Editing a minibinder against an OmpR/PhoB-type domain

The target is an OmpR/PhoB-type domain-containing protein from Actinomycetes.

Target sequence: MRVRLLGALEVLDDDGAPVAVAGARVRALLAVLALQPGRLVPADRLVDALWEDGPPANAANALQTLVKRLRAALGRSGAVLWRDGGYVLGVERRRSTPTCSPH

Starting binder sequence: MRIIMDLPVNKKLRLALEIEDGRVRIFVFPKSMSAREAIKKGYSLEMSIDEIEEVLKRNLSFYRLVVEKLREQQ

Co-folded model of the target and the binder:
Amino acid sequence: MRVRLLGALEVLDDDGAPVAVAGARVRALLAVLALQPGRLVPADRLVDALWEDGPPANAANALQTLVKRLRAALGRSGAVLWRDGGYVLGVERRRSTPTCSPH
Amino acid sequence: MRIIMDLPVNKKLRLALEIEDGRVRIFVFPKSMSAREAIKKGYSLEMSIDEIEEVLKRNLSFYRLVVEKLREQQ
Repeated sequence: MRVRLLGALEVLDDDGAPVAVAGARVRALLAVLALQPGRLVPADRLVDALWEDGPPANAANALQTLVKRLRAALGRSGAVLWRDGGYVLGVERRRSTPTCSPH
Repeated sequence: MRIIMDLPVNKKLRLALEIEDGRVRIFVFPKSMSAREAIKKGYSLEMSIDEIEEVLKRNLSFYRLVVEKLREQQ
């Protein structure tokens, strides 16, 4: 596993049903965020954890792509929030009123 | 949402992380047991954080973050 972060990762929704999270680096992103549930993890720390052999040239864009994939896997908005230069894993099952902006 | 991670430690031991409702619970258990069994039973081997860190040293990135979390929770 090029993520090399974990053996198995299982995500269950509030009803106990499995939620599929595809892609080794997307699963690694989730694992790192989940260690600090509800707390900000700075983007540079995520980059360092996800690209141990050195980040790609456009690490910020690569991270945004992984976050978009994670958000899609976990459901709608509010699962992964951008705040203050980092990302926060939302730990509550909460339905936000949809907004026009990504934040 | 409930997240369960099941991670190798060595030939004999595994480590599980359960994240639910903003809580991180961490279990160390024998390889013969599943992460779900350990979590359900509340079973964890009695190991100090220093002992866990020694066993995990060989795996750098994510396990270092796990050790940091364990120390934070004390």

All structures and binding effects here are computed predictions, not measurements.

1. Which way does the binder edit Arg2Phe shift affinity for the target? Result: Downward; predicted affinity drops sharply. Binder Arg2 lies in the first strand, sharing a backbone hydrogen bond with target Leu12 and resting against it. Phenylalanine could in principle keep that bond, yet the variant has no reliable docked position, suggesting that the side chain matters too. The starting binder remains the working design.

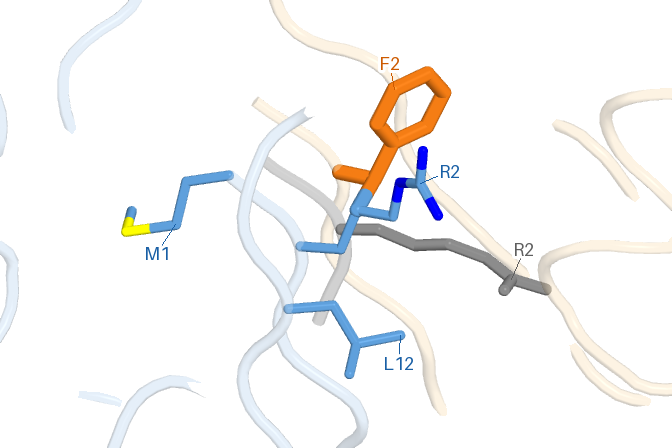
Arg2Phe beside target Met1, Arg2 and Leu12, with the old side chain gray, the new one orange and target residues blue. In every panel, a dashed line is a polar contact in that particular model; the text goes by what most predictions agree on, which may be fewer bonds.

2. Is Asp6Asn/Arg36Lys/Glu68Lys beneficial, detrimental or neutral? Result: Strongly detrimental in the prediction. Binder Asp6 pairs its backbone with target Ala8, while binder Arg36 and Glu68 form salt bridges with target Glu10 and Arg45, respectively. The variant cannot be placed with confidence. Lys68 might repel target Arg45, but the three edits cannot be judged separately.

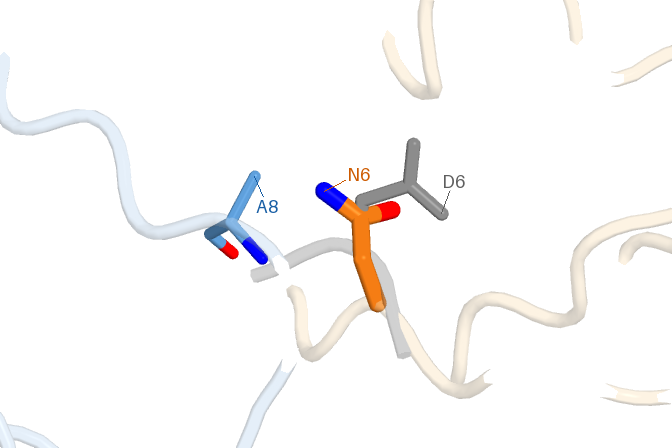
Asp6Asn near target Ala8, overlaid on the earlier pose.

3. Would you regret ordering Arg36Glu? Result: No, predicted binding improves. This position in the binder's first helix gives up its salt bridge to target Glu10. Elsewhere, binder Met1, Ile3 and Ile19 gain contacts with target Leu30, Leu9 and Ala31, respectively, while binder Leu7, Leu17 and Ile19 lose those with target Leu6, Leu35 and Pro37. This reshuffling does not clearly explain the gain. Glu36 enters the working design.

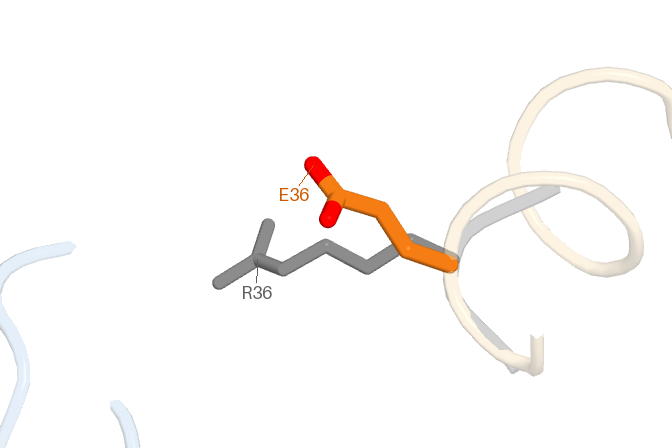
Arg36Glu, with the old binder overlaid on the new pose and no target residue near enough to draw.

4. Does binding rise after Lys11Pro? Result: No, it is predicted to fall steeply. Binder Lys11 sits in a loop without a lasting target contact, yet the variant finds no convincing fit. Proline restricts the backbone and may distort the loop; the contacts themselves offer no explanation.

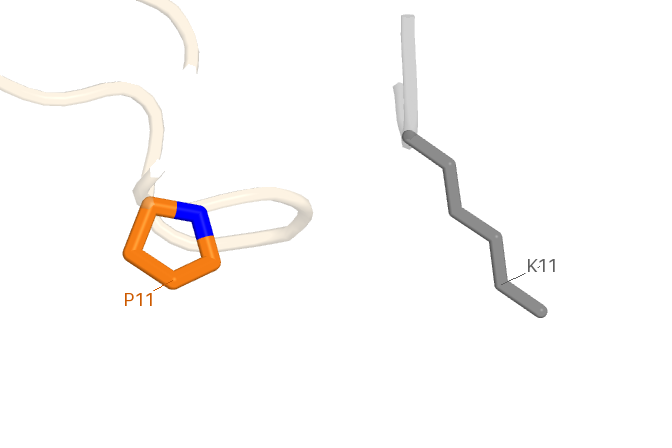
Lys11Pro overlaid on the earlier pose, with no target residue nearby.

5. What happens to binding when the binder carries Ile3Ala/Leu60Ala/Ser61Arg? Result: It is expected to deteriorate badly. The binder's strand residue Ile3 nestles against target Leu9 and Leu30. In a binder loop, Leu60 grazes target Glu52 and Ser61 hydrogen-bonds to the backbone of target Ala49. The variant's placement is uncertain. The alanines remove hydrophobic bulk and arginine may crowd the serine's site, but no edit can be singled out.

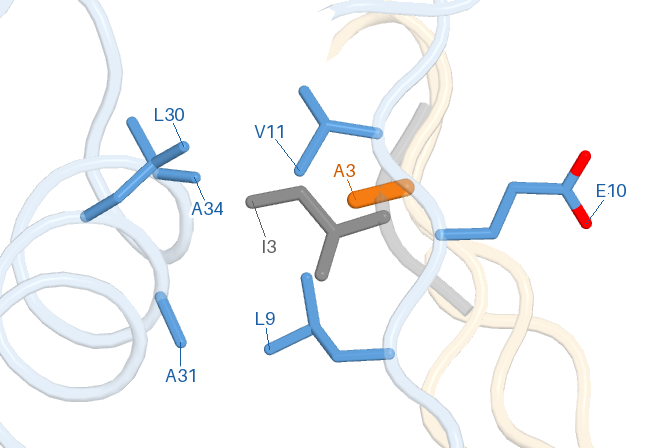
Ile3Ala on the earlier pose, among target Leu9, Glu10, Val11, Leu30, Ala31 and Ala34.

6. In your view, does Ser61His/Leu65Gln/Lys69Tyr make the binder stick better? Result: No, modelled binding is much worse. Besides replacing Ser61, this changes the binder's third helix, where Leu65 touches target Val32 and Lys69 hydrogen-bonds to the backbone of target Leu35. No dependable complex emerges. Disrupted hydrogen bonds or a polar glutamine against valine could each contribute.

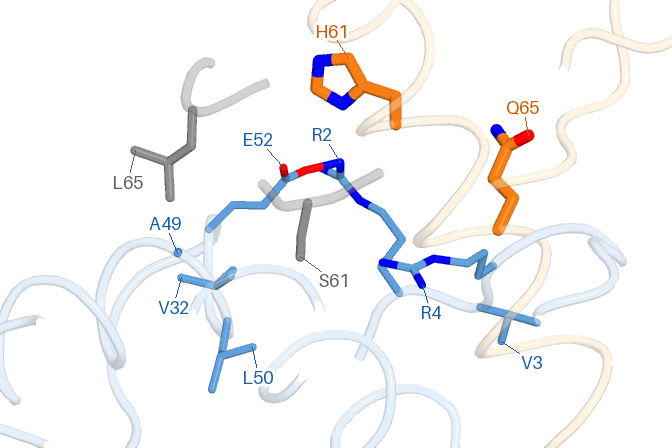
Ser61His and Leu65Gln on the earlier pose, with target residues including Val32, Ala49, Leu50 and Glu52.

7. In which direction does Ile4Thr move affinity? Result: Downward, by a large predicted margin. Binder Ile4 shares a backbone hydrogen bond with target Glu10, whereas the variant has no well-defined binding mode. Threonine also suits strands but is smaller and more polar, so this strand may need isoleucine's hydrophobic support.

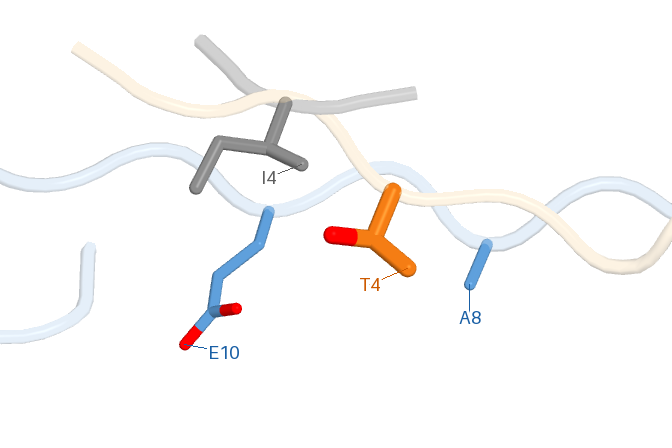
Ile4Thr on the earlier pose, beside target Ala8 and Glu10.

8. Which label fits Leu65Phe: beneficial, detrimental or neutral? Result: Beneficial, as computed. Binder Leu65 reaches only target Val32, whereas phenylalanine also meets Val41, Arg45 and Ala49. The broad ring plausibly covers this largely nonpolar patch more fully, including the hydrocarbon stem of the arginine. Phe65 joins Glu36 in the working design.

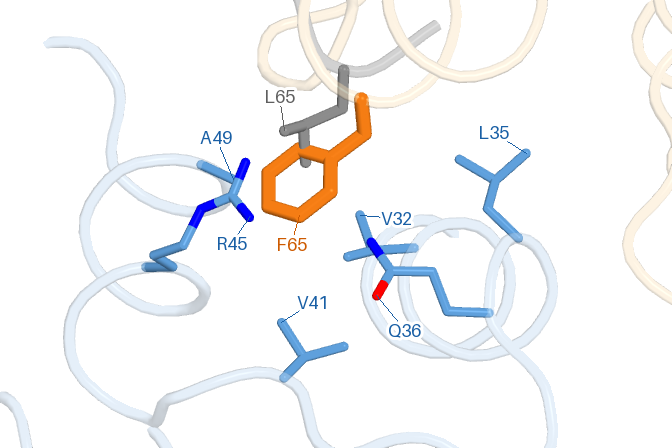
Leu65Phe among target Val32, Leu35, Gln36, Val41, Arg45 and Ala49.

9. Is Ser34Thr/Glu36Arg/Lys40Arg an order you would regret? Result: No, binding is expected to improve. Binder Arg36 returns, restoring the salt bridge to target Glu10, while binder Ile3 loses touch with target Val11. Binder positions 34, in a loop, and 40, in the first helix, make no consistent contact before or after. The bridge may help, but removing it earlier was also favorable, so the cause is unresolved. The working design takes all three edits.

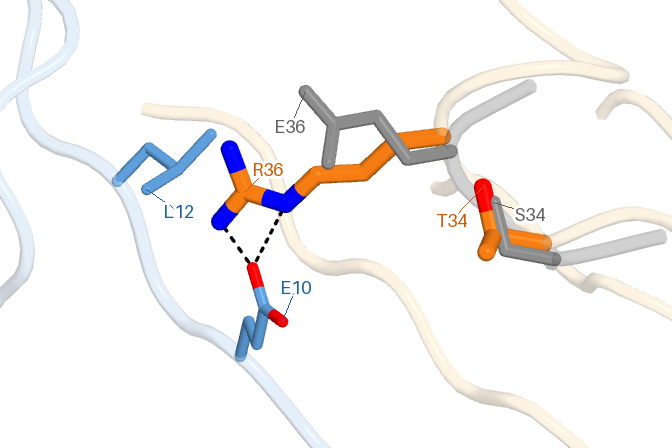
Glu36Arg and Ser34Thr with target Glu10 and Leu12.

10. Does binding rise when Lys11Pro is made in this updated design? Result: No, predicted binding again falls far. Binder Lys11 still has no regular partner on the target, and the variant again lacks a trustworthy placement. The repeat supports the idea that this loop needs a backbone shape or amide hydrogen that proline cannot supply.

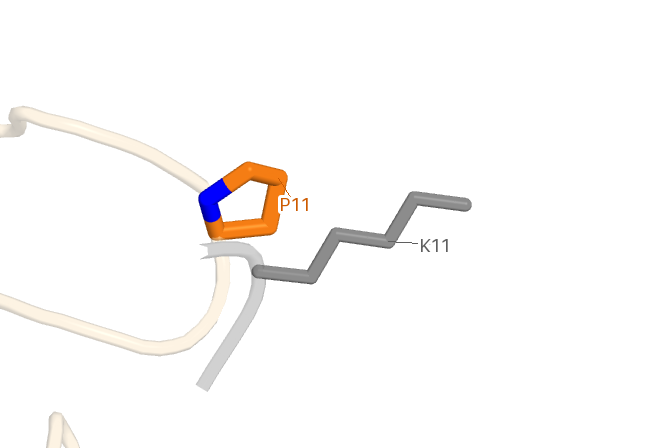
Lys11Pro laid onto the working design's pose, with no target residue within drawing range.

11. What becomes of binding with Gly42Asn? Result: It stays about level in the prediction. Neither residue engages the target from this binder loop. Asparagine can adopt some backbone angles typical of glycine, which may explain the tolerance. The working design keeps Gly42.

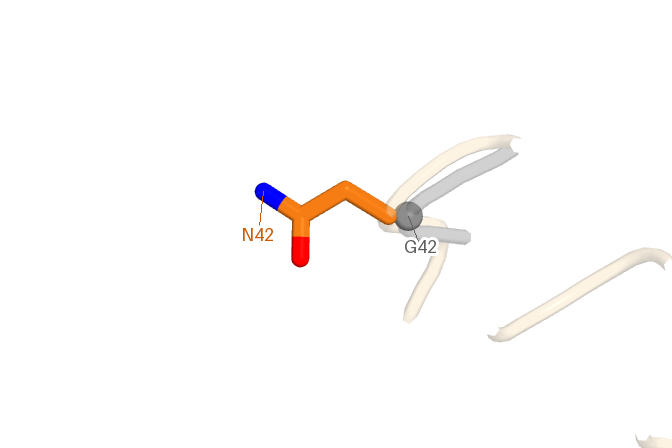
Gly42Asn, with no target residue close enough to show.

12. Would you say Glu46Pro makes the binder stick better? Result: No, computed binding stays roughly where it was. This binder loop position holds no persistent target contact with either residue, and apparently accommodates proline better than position 11 does. The edit is not carried forward.

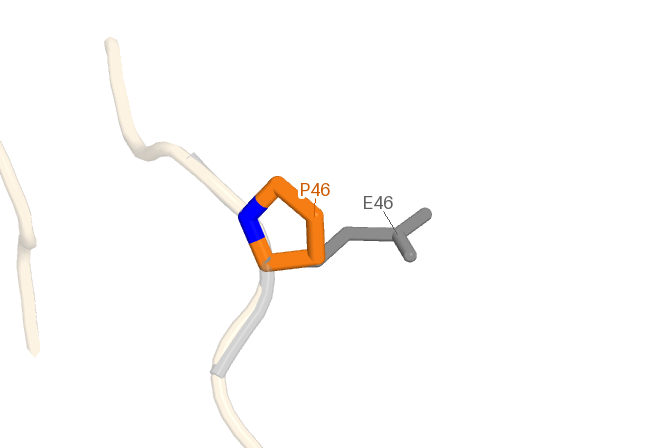
Glu46Pro, with no target residue in the vicinity.

13. Which way does Ile19His push affinity? Result: Downward; the predicted loss is large. From the binder's second strand, Ile19 presses against target Ala31, Ala34 and Leu35. With histidine, no credible docking is found. Its polar ring probably suits this hydrophobic helix face poorly.

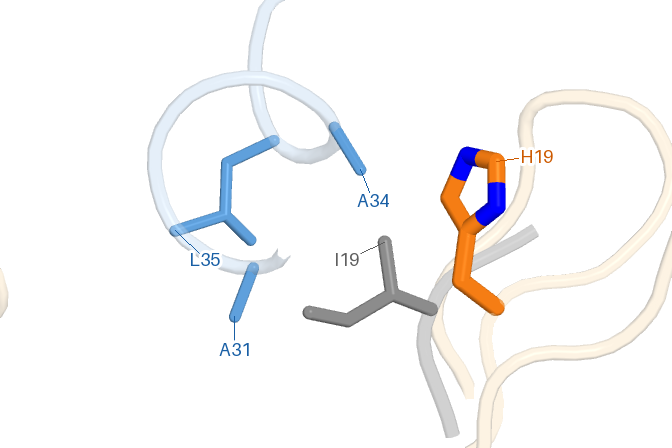
Ile19His on the earlier pose, facing target Ala31, Ala34 and Leu35.

14. Would you call Phe65Met beneficial, detrimental or neutral? Result: Markedly detrimental, as modelled. Methionine keeps target Val32, Arg45 and Ala49 but misses Val41. Other contacts shift as well: binder Met1, Ile3 and Ile19 release target Leu30, Leu9 and Ala31, while binder Ile3, Met5 and Leu17 pick up target Val11, Ala31 and Leu35, respectively. A slim, flexible chain seems to fill the patch less well than a ring, and Phe65 stays.

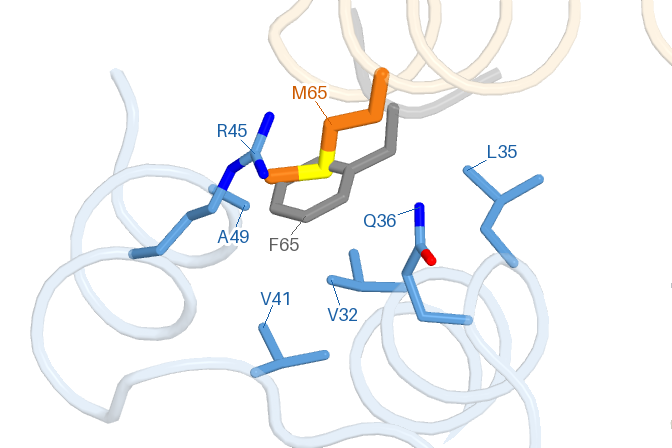
Phe65Met among target Val32, Leu35, Gln36, Val41, Arg45 and Ala49.

15. Would ordering Leu60Tyr/Val66Glu/Glu68Ala be cause for regret? Result: Probably; predicted binding gets far worse. Binder Leu60 now leans on target Leu5, while in the third helix Val66 brushes target Leu35 and Glu68 forms a salt bridge with target Arg45. The variant's position is unresolved. Alanine cannot make that bridge, glutamate brings charge near a leucine, and tyrosine adds bulk; any of these could matter.

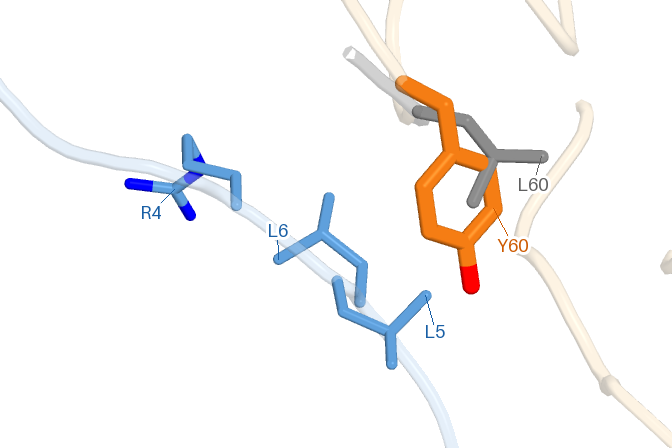
Leu60Tyr on the earlier pose, near target Arg4, Leu5 and Leu6.

16. Do you think Ile19Val helps the binder stick? Result: No, expected binding is about unchanged. The shorter valine retains target Ala34 and Leu35 but loses Ala31, and binder Lys57 gains a backbone hydrogen bond to target Arg4. Set beside the histidine result, this suggests that nonpolar character matters more here than exact size. The working design keeps Ile19.

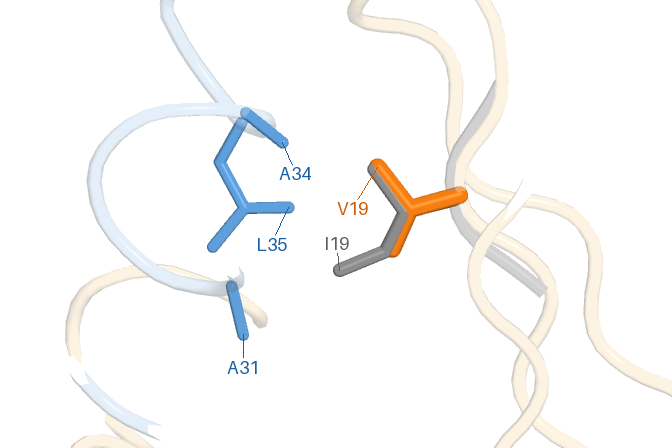
Ile19Val beside target Ala31, Ala34 and Leu35.

The best design overall is variant 9, which differs from the start by Ser34Thr/Lys40Arg/Leu65Phe. It is predicted to bind far better than the starting binder, with a confidently modelled interface.

Final binder sequence: MRIIMDLPVNKKLRLALEIEDGRVRIFVFPKSMTAREAIRKGYSLEMSIDEIEEVLKRNLSFYRFVVEKLREQQ

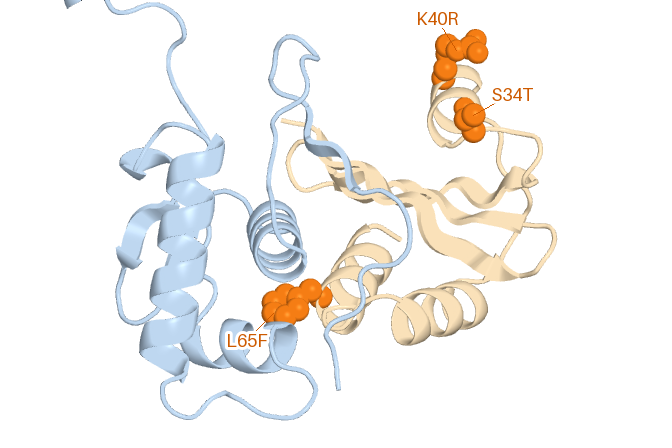
The whole final complex, with the target pale blue, the binder pale orange and side chains that differ from the start as orange spheres.

The predictions favor a binder whose first strand pairs through the backbones of Arg2, Ile4 and Asp6 with target Leu12, Glu10 and Ala8, while nonpolar Met1, Ile3 and Met5 cover target Leu5, Leu9, Val11 and Leu30. Against the target's helices, they favor isoleucine or valine at binder position 19 and, most clearly, phenylalanine at 65, alongside the unedited Phe62. The best design also keeps hydrophobic Leu60, hydrogen bonds from Ser61 and Lys69, and salt bridges from Arg36 and Glu68, though their individual benefits are not established.

In the binder, the predictions argue against phenylalanine at 2, threonine at 4, histidine at 19 and methionine at 65, and against proline at 11, even though that position has no lasting contact with the target.